# Shaping an antibody against a bacterial nucleotidyltransferase

The target, a bacterial nucleotidyltransferase: MADRTDLKAALKIVEKYAELLKETMDVKGVYLFGSFVRGGFDEDSDIDVAVISDEFNGDIVDDTLKLMRIRRKVDNRIEPHPFLAKDFNENNPFVRELMSNNIKVA

The starting antibody Fv: VH: QVQLKESGPGLVAPSQSLSITCTVSGFSLTDYDVHWVRQPPGKGLEWLGVINNLGMKAYNSALMSRLSINRDNSKSQVFLKLNSLQTDDTAIYYCARGGSLFPNSADYWGQGTLVTVSA VL: DIQMTQSPASLSASVGETVTITCRASENIFFNLAWYQHKQGKSPQLLVYNLEFLAEGVPSRFSGSGSGTQFSLKINSLQPEDFGSYYCQHTSGSSRTFGGGTKLEIK

Predicted complex (target, then binder):
Amino acid sequence: MADRTDLKAALKIVEKYAELLKETMDVKGVYLFGSFVRGGFDEDSDIDVAVISDEFNGDIVDDTLKLMRIRRKVDNRIEPHPFLAKDFNENNPFVRELMSNNIKVA
Amino acid sequence: QVQLKESGPGLVAPSQSLSITCTVSGFSLTDYDVHWVRQPPGKGLEWLGVINNLGMKAYNSALMSRLSINRDNSKSQVFLKLNSLQTDDTAIYYCARGGSLFPNSADYWGQGTLVTVSA
Amino acid sequence: DIQMTQSPASLSASVGETVTITCRASENIFFNLAWYQHKQGKSPQLLVYNLEFLAEGVPSRFSGSGSGTQFSLKINSLQPEDFGSYYCQHTSGSSRTFGGGTKLEIK
Repeated sequence: MADRTDLKAALKIVEKYAELLKETMDVKGVYLFGSFVRGGFDEDSDIDVAVISDEFNGDIVDDTLKLMRIRRKVDNRIEPHPFLAKDFNENNPFVRELMSNNIKVA
Repeated sequence: QVQLKESGPGLVAPSQSLSITCTVSGFSLTDYDVHWVRQPPGKGLEWLGVINNLGMKAYNSALMSRLSINRDNSKSQVFLKLNSLQTDDTAIYYCARGGSLFPNSADYWGQGTLVTVSA
Repeated sequence: DIQMTQSPASLSASVGETVTITCRASENIFFNLAWYQHKQGKSPQLLVYNLEFLAEGVPSRFSGSGSGTQFSLKINSLQPEDFGSYYCQHTSGSSRTFGGGTKLEIK
């Protein structure tokens, strides 16, 4: 059972991450999804965050590493998922599922 | 300075279509979401829909069969179209910008435009 | 669709009093709740987003609280500019409904 304190803390963590991302790169969107939206998370759960930007090069490893360098300044539970803006649309099954249940942070 | 301004027809006959233009300044439509909200006379607020910074849309399920939202980023304009008008579509129509953080809430609003649906 | 039931529908209070307005959702909406103030002849104004966070420029006498399906807006030490209508809103998904509103009037 998720603790209310852990959920509030997670929202503050993702807000700080979104602010730092926006200072560091051209961010087109930040979405919290996964267990935090569905419930059933705890203090050890990953914080799944989709980050949309045209500044990604499209290499999942490079793009994820860029986001992980930034999360290091916030909280290591953040699990970043990079997307090029052109790929974040209804034709992507992962995006369709994400968009059905999320919190848009930025 | 962030501004939004709605421009609509004022008076429209039933069964016709309503078109309202929201012209924005001080921000880019490719960076922010734009919401549409209306208020019928003597009633509360009703959310109509949103177009996000990427152009994706969501609509109030009660109206989605009659409602469309589109934009022209180069003109800084967002368009609301509502078909098959009835007299209970009479309302003040607002456009509003989603916040920089948590943009499902709207921080800047237009002044609103009254649309009357009457024979 | 998620229904938002707001109470009371109207409320009379004096300057300096503390008031609480409540909002109930038909199902769990987590933190997806905002509060707006709407004065006659003006545009709505965001007060609280994401349950408890104050919007830019909103005085600290406003506070949001609640969880799950029950939410409150508290206004401490009412000022003359606080009179008007207040709306809660569910803010996610395809159902982003407002409560029916609370009209706060000077006693």

The site combined a target helix, running through L7, L11, E15, E19 and K22, with strands carrying K28 and I103 to A106, and a patch around M99. The antibody's heavy chain (HC) faced K28, M99 and K104 with CDR-H1 and CDR-H2, while CDR-H3 spanned helix and strand. The light chain (LC) covered the early part of the helix.

Antibody residues carry an HC or LC label, unlabelled residues belong to the target, and numbering is sequential along each chain. All structures and binding effects here were computed, not measured. Each step was made on the baseline, the best design up to that point.

## The heavy-chain loops and the target's lysines

HC T30->A / HC S100->K was predicted to bind far worse than the starting design. HC T30 had only grazed K28, whereas HC S100 had hydrogen-bonded to K22 through both backbone and side chain. The variant could not be placed reliably. Repulsion between the new lysine and K22 is plausible, though neither substitution was tried alone.

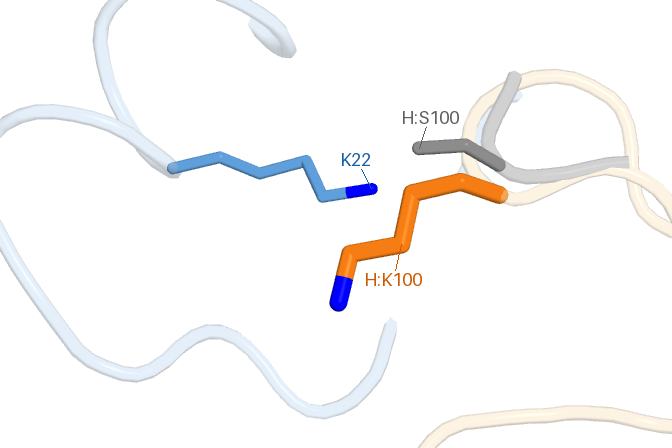
HC S100->K near target K22, overlaid on the baseline pose, with the old side chain gray, the new one orange and target residues blue. Each close-up shows one of several predicted models, with close polar atoms joined by dashes; only those that persist from model to model count as bonds in the text.

With HC N53->K, predicted affinity fell sharply. The asparagine had hydrogen-bonded to K104 and the backbone of K28, and no dependable pose remained without it. A long, positive side chain probably suited this spot between lysines poorly.

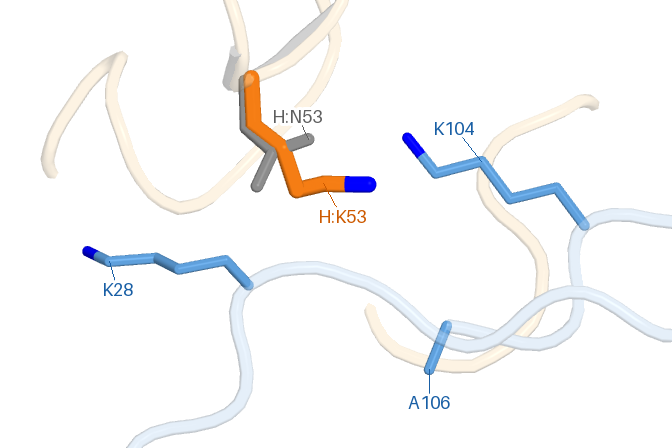
HC N53->K on the baseline pose, with target K28, K104 and A106.

HC M56->Y / HC L101->F ranked far lower. The methionine had rested on M99, and the leucine on E15 and E19. The model found no convincing arrangement for the pair of aromatic rings, either of which may have been too bulky.

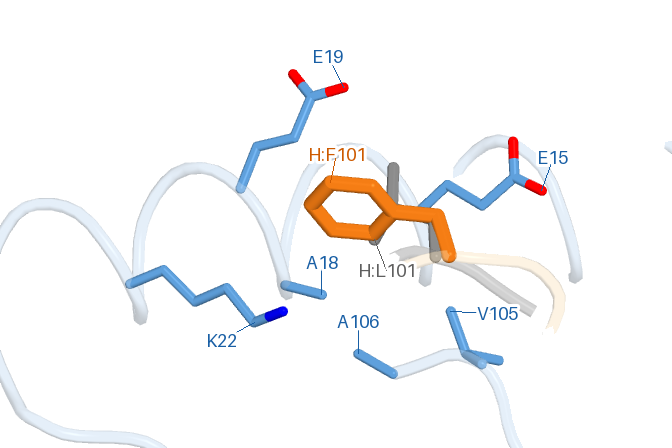
HC L101->F among target E15, A18, E19 and K22.

HC L54->F was predicted to be severely damaging. Leucine had lain against K28, whose long hydrocarbon stem offers a packing surface. With phenylalanine the binding mode became uncertain, suggesting that shape mattered here as well as hydrophobicity.

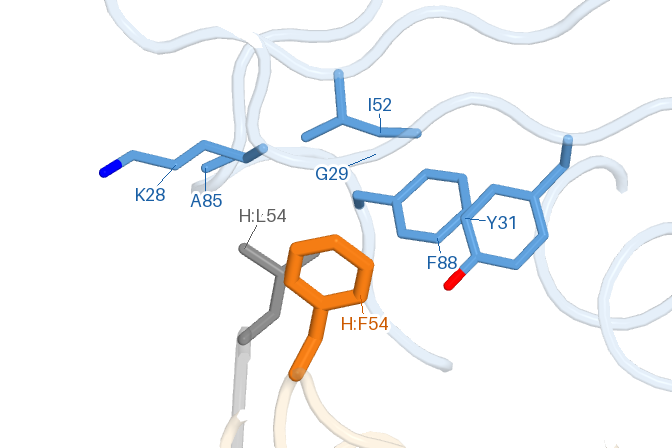
HC L54->F near target K28, Y31, I52 and F88.

After HC M56->L / HC L101->T / HC F102->G / HC P103->V, predicted binding was greatly reduced. Besides the contacts of HC M56 and HC L101, this step put at risk those of HC F102 with E15, I103 and V105, and HC P103 with K104 and A106. No reliable complex emerged, perhaps because CDR-H3 lost both packing surface and stiffness.

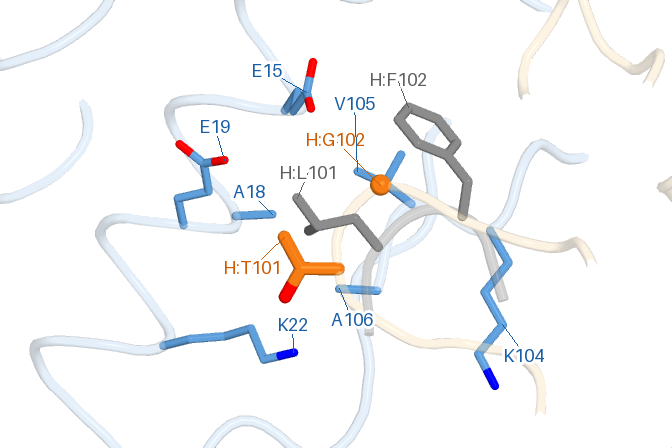
HC L101->T / HC F102->G on the baseline pose, beside target E15, E19 and V105.

## CDR-H2 and the light chain's side of the helix

HC N52->Y / HC N53->D / HC L101->S / LC F31->E ranked much lower. The antibody took a different pose, with HC Y52 on M99, HC D53 salt-bridged to K104 and HC S101 hydrogen-bonded to that lysine's backbone. LC F31 had covered L7, K8 and L11, while the glutamate met R4. The new contacts apparently did not make up for the original arrangement.

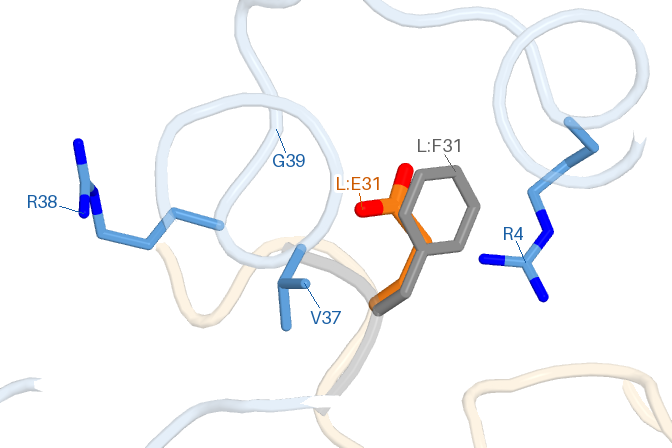
LC F31->E near target R4, V37 and R38, with the old binder overlaid on the new pose.

HC N52->L was predicted to bind better and became the baseline. Asparagine had brushed Y31 and K104; leucine did likewise and just reached M99. Elsewhere, HC F102 gained packing against L11. A nonpolar side chain may suit these surroundings, but such faint local contacts do not fully explain the gain.

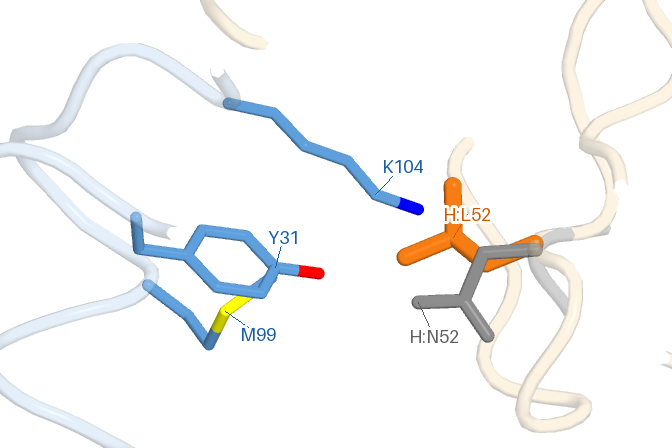
HC N52->L with target Y31, M99 and K104.

Predicted affinity rose with HC A58->F / LC E52->F, and both were carried forward. HC A58 had made no lasting contact, whereas the new ring lay against M99. LC position 52 exchanged a salt bridge, with R4 in that baseline, for packing along R4, K8 and L11. Either ring, or both, may have helped by burying more nonpolar surface.

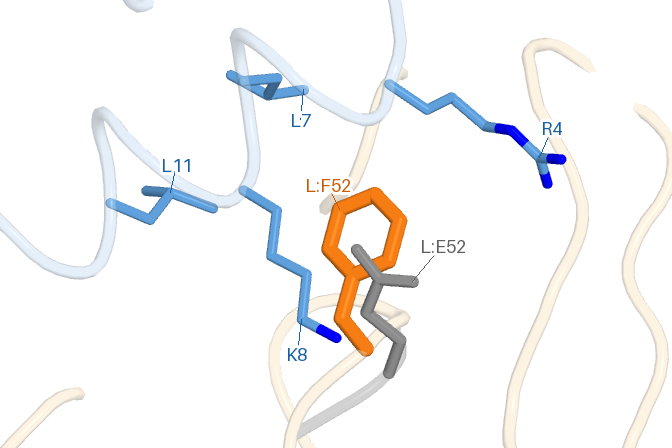
LC E52->F beside target R4, L7, K8 and L11.

HC L52->F / HC F58->L / HC S100->P / LC F52->M was predicted to be highly damaging. It replaced the newly added rings on M99 and the helix, and put a rigid proline where the HC S100 backbone had bonded to K22. With no trustworthy pose, the cause remained unresolved.

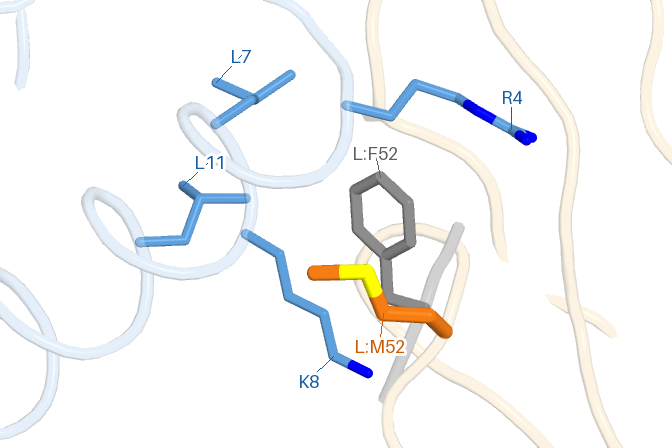
LC F52->M on the baseline pose, near target R4, K8 and L11.

## Around E15 and K104

HC S100->E / HC L101->T / HC F102->A / LC F53->L was predicted to bind much worse. In a shifted pose, HC E100 lacked the bond to K22, HC T101 only skimmed E15, and HC A102 kept none of phenylalanine's contacts. LC L53 retained K8 but lost L11 and K12. Smaller side chains probably loosened the hold on the helix.

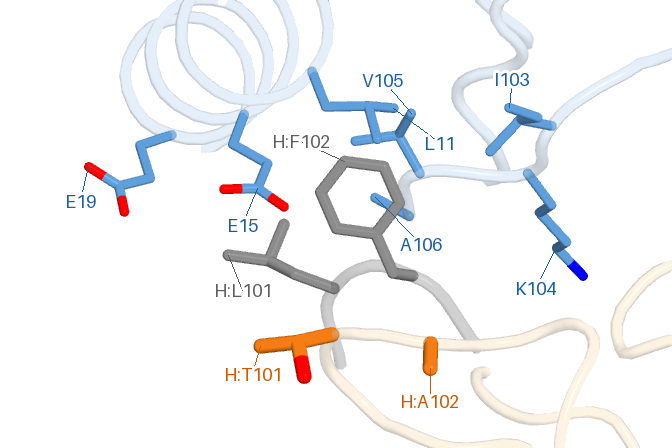
HC L101->T / HC F102->A with target L11, E15, E19 and V105.

HC L52->W / LC Y49->I ranked lower. Tryptophan made fuller contact with Y31 and K104 than leucine had, but framework residue LC Y49 had hydrogen-bonded to E15, and isoleucine made no steady contact. That loss may have outweighed the packing, or the tryptophan may itself have been unfavorable.

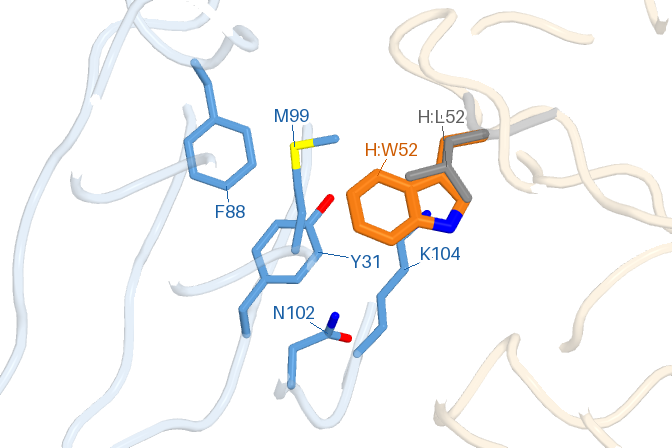
HC L52->W among target Y31, F88, M99 and K104.

For HC L101->H, predicted affinity fell steeply. Leucine had lain across E15 and E19; histidine merely grazed K104 and V105. The pose shifted, LC F31 lost L11 and I103, and LC Y49 lost its bond to E15. Despite their charge, these glutamates seemed to favor an aliphatic partner for their carbon stems.

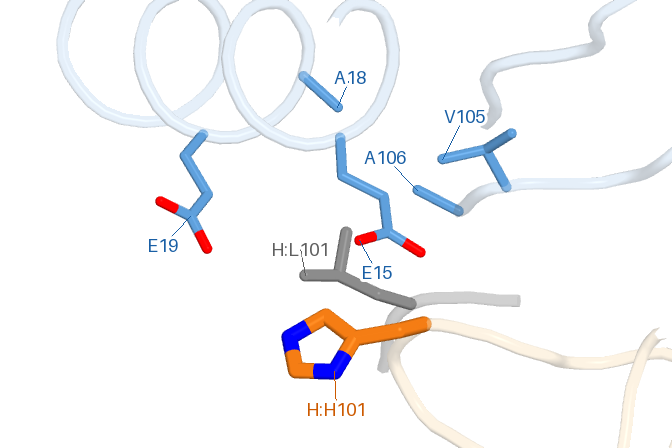
HC L101->H near target E15, A18, E19 and V105.

HC L101->I was predicted to be tolerated, ranking about level, so the baseline kept leucine. Isoleucine preserved the packing on E15 and E19 and added A18, consistent with a preference for a medium-sized aliphatic side chain.

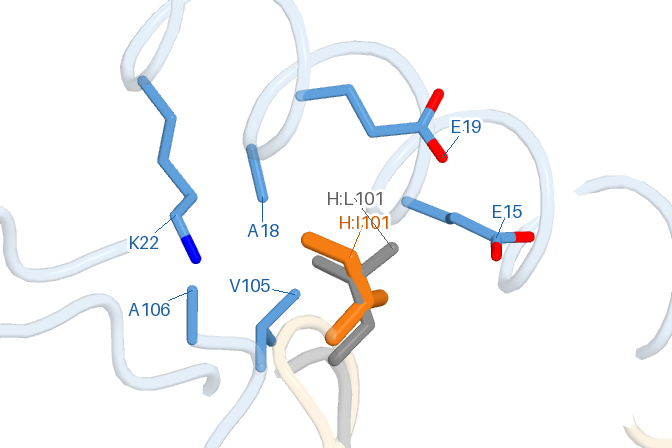
HC L101->I beside target E15, A18 and E19.

HC N53->Y / HC L101->Y / HC F102->W / LC Y49->H ranked far below the baseline. It changed the hydrogen-bonding partners of K28, K104 and E15 while enlarging both CDR-H3 residues packed against the helix. No credible pose resulted, and no single substitution could be blamed.

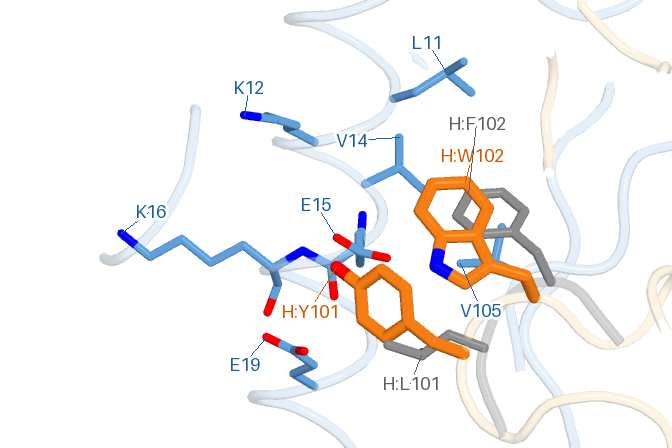
HC L101->Y / HC F102->W on the baseline pose, with target L11, E15, E19 and V105.

With HC D33->N / LC F52->L, predicted binding was sharply reduced. Neutral asparagine could not reproduce aspartate's salt bridge to K104, and leucine offered less surface than the ring to R4, K8 and L11. Either loss might explain why the antibody's placement became uncertain.

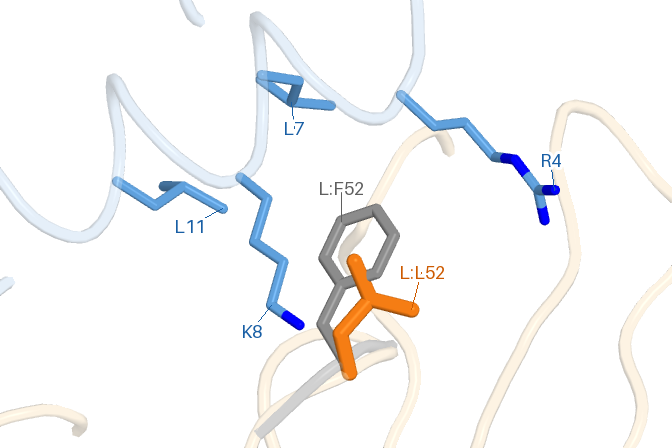
LC F52->L on the baseline pose, beside target R4, K8 and L11.

## The CDR-H3 tip and the M99 patch

HC M56->L / HC F102->W / LC F31->V / LC S92->V was predicted to be advantageous, and all four entered the baseline. HC M56 had by then been resting on F88; leucine also reached N89, E90 and M99. Tryptophan kept phenylalanine's packing and its backbone bond to V105, and added a hydrogen bond to E15, as its ring NH allows.

LC V31 retained only light contact where phenylalanine had covered L7, L11, F36 and I103, and LC position 92 had no steady contact before or after. Elsewhere, HC S100 regained a hydrogen bond to K22 and LC S94 gained one to the M99 backbone, while LC Y49 lost its bond to E15. The heavy-chain substitutions are plausible contributors, but neither was isolated.

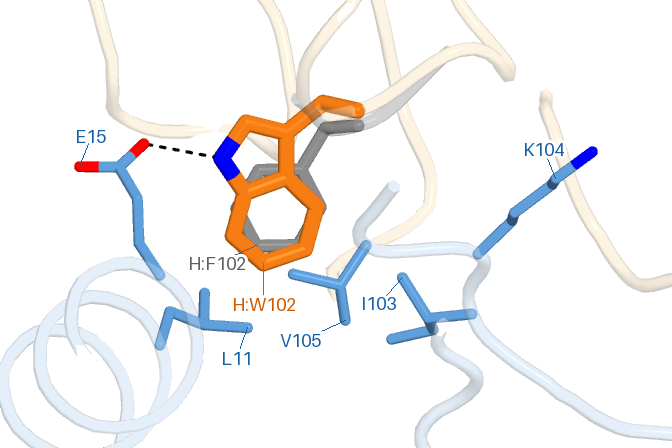
HC F102->W among target L11, E15, I103 and V105.

HC W102->R was predicted to bind worse. Arginine might have paired with E15, yet it only brushed V105, giving up tryptophan's packing and hydrogen bonds. HC L101 also lost E15. A broad ring appeared to matter more here than a complementary charge.

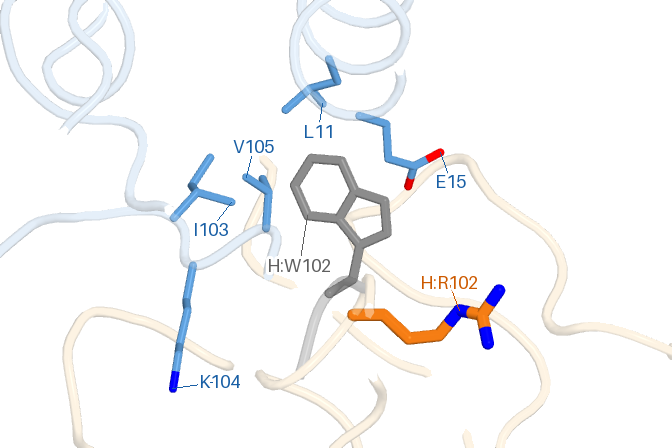
HC W102->R with target L11, E15, I103 and V105.

## What this target wants from a binder

The best design carried HC N52->L / HC M56->L / HC A58->F / HC F102->W / LC F31->V / LC E52->F / LC S92->V. It was predicted to bind far better than the start, with a confidently modelled interface.

Its sequence: VH: QVQLKESGPGLVAPSQSLSITCTVSGFSLTDYDVHWVRQPPGKGLEWLGVILNLGLKFYNSALMSRLSINRDNSKSQVFLKLNSLQTDDTAIYYCARGGSLWPNSADYWGQGTLVTVSA VL: DIQMTQSPASLSASVGETVTITCRASENIFVNLAWYQHKQGKSPQLLVYNLFFLAEGVPSRFSGSGSGTQFSLKINSLQPEDFGSYYCQHTVGSSRTFGGGTKLEIK

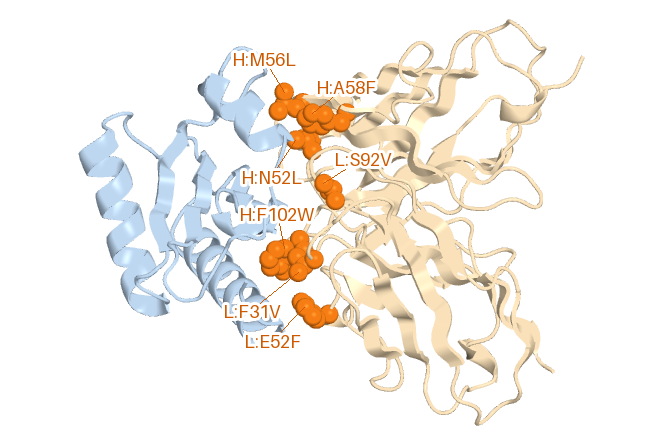
The whole final complex, with the target pale blue, the binder pale orange and side chains that differ from the start as orange spheres.

The predictions favor a hydrophobic CDR-H3 tip between helix and strand: leucine or isoleucine at HC 101, and an aromatic ring at HC 102, where tryptophan can also bond to E15. Around it, they favor retaining short polar partners for the lysines, namely HC D33, HC N53 and HC S100, though only HC N53 was tested alone.

Toward the edges, the favored design has leucines at HC 52, 54 and 56, phenylalanine at HC 58 against M99, and phenylalanines at LC 52 and 53 along the helix. Of these, only HC 52 and HC 54 have support from single substitutions.

The clearest things to avoid are lysine at HC 53, phenylalanine at HC 54, histidine at HC 101 and arginine at HC 102, along with combinations that strip the CDR-H3 tip of its bulk. On this highly charged surface, the predictions often favor packing against the stems of charged residues over simply matching their charges.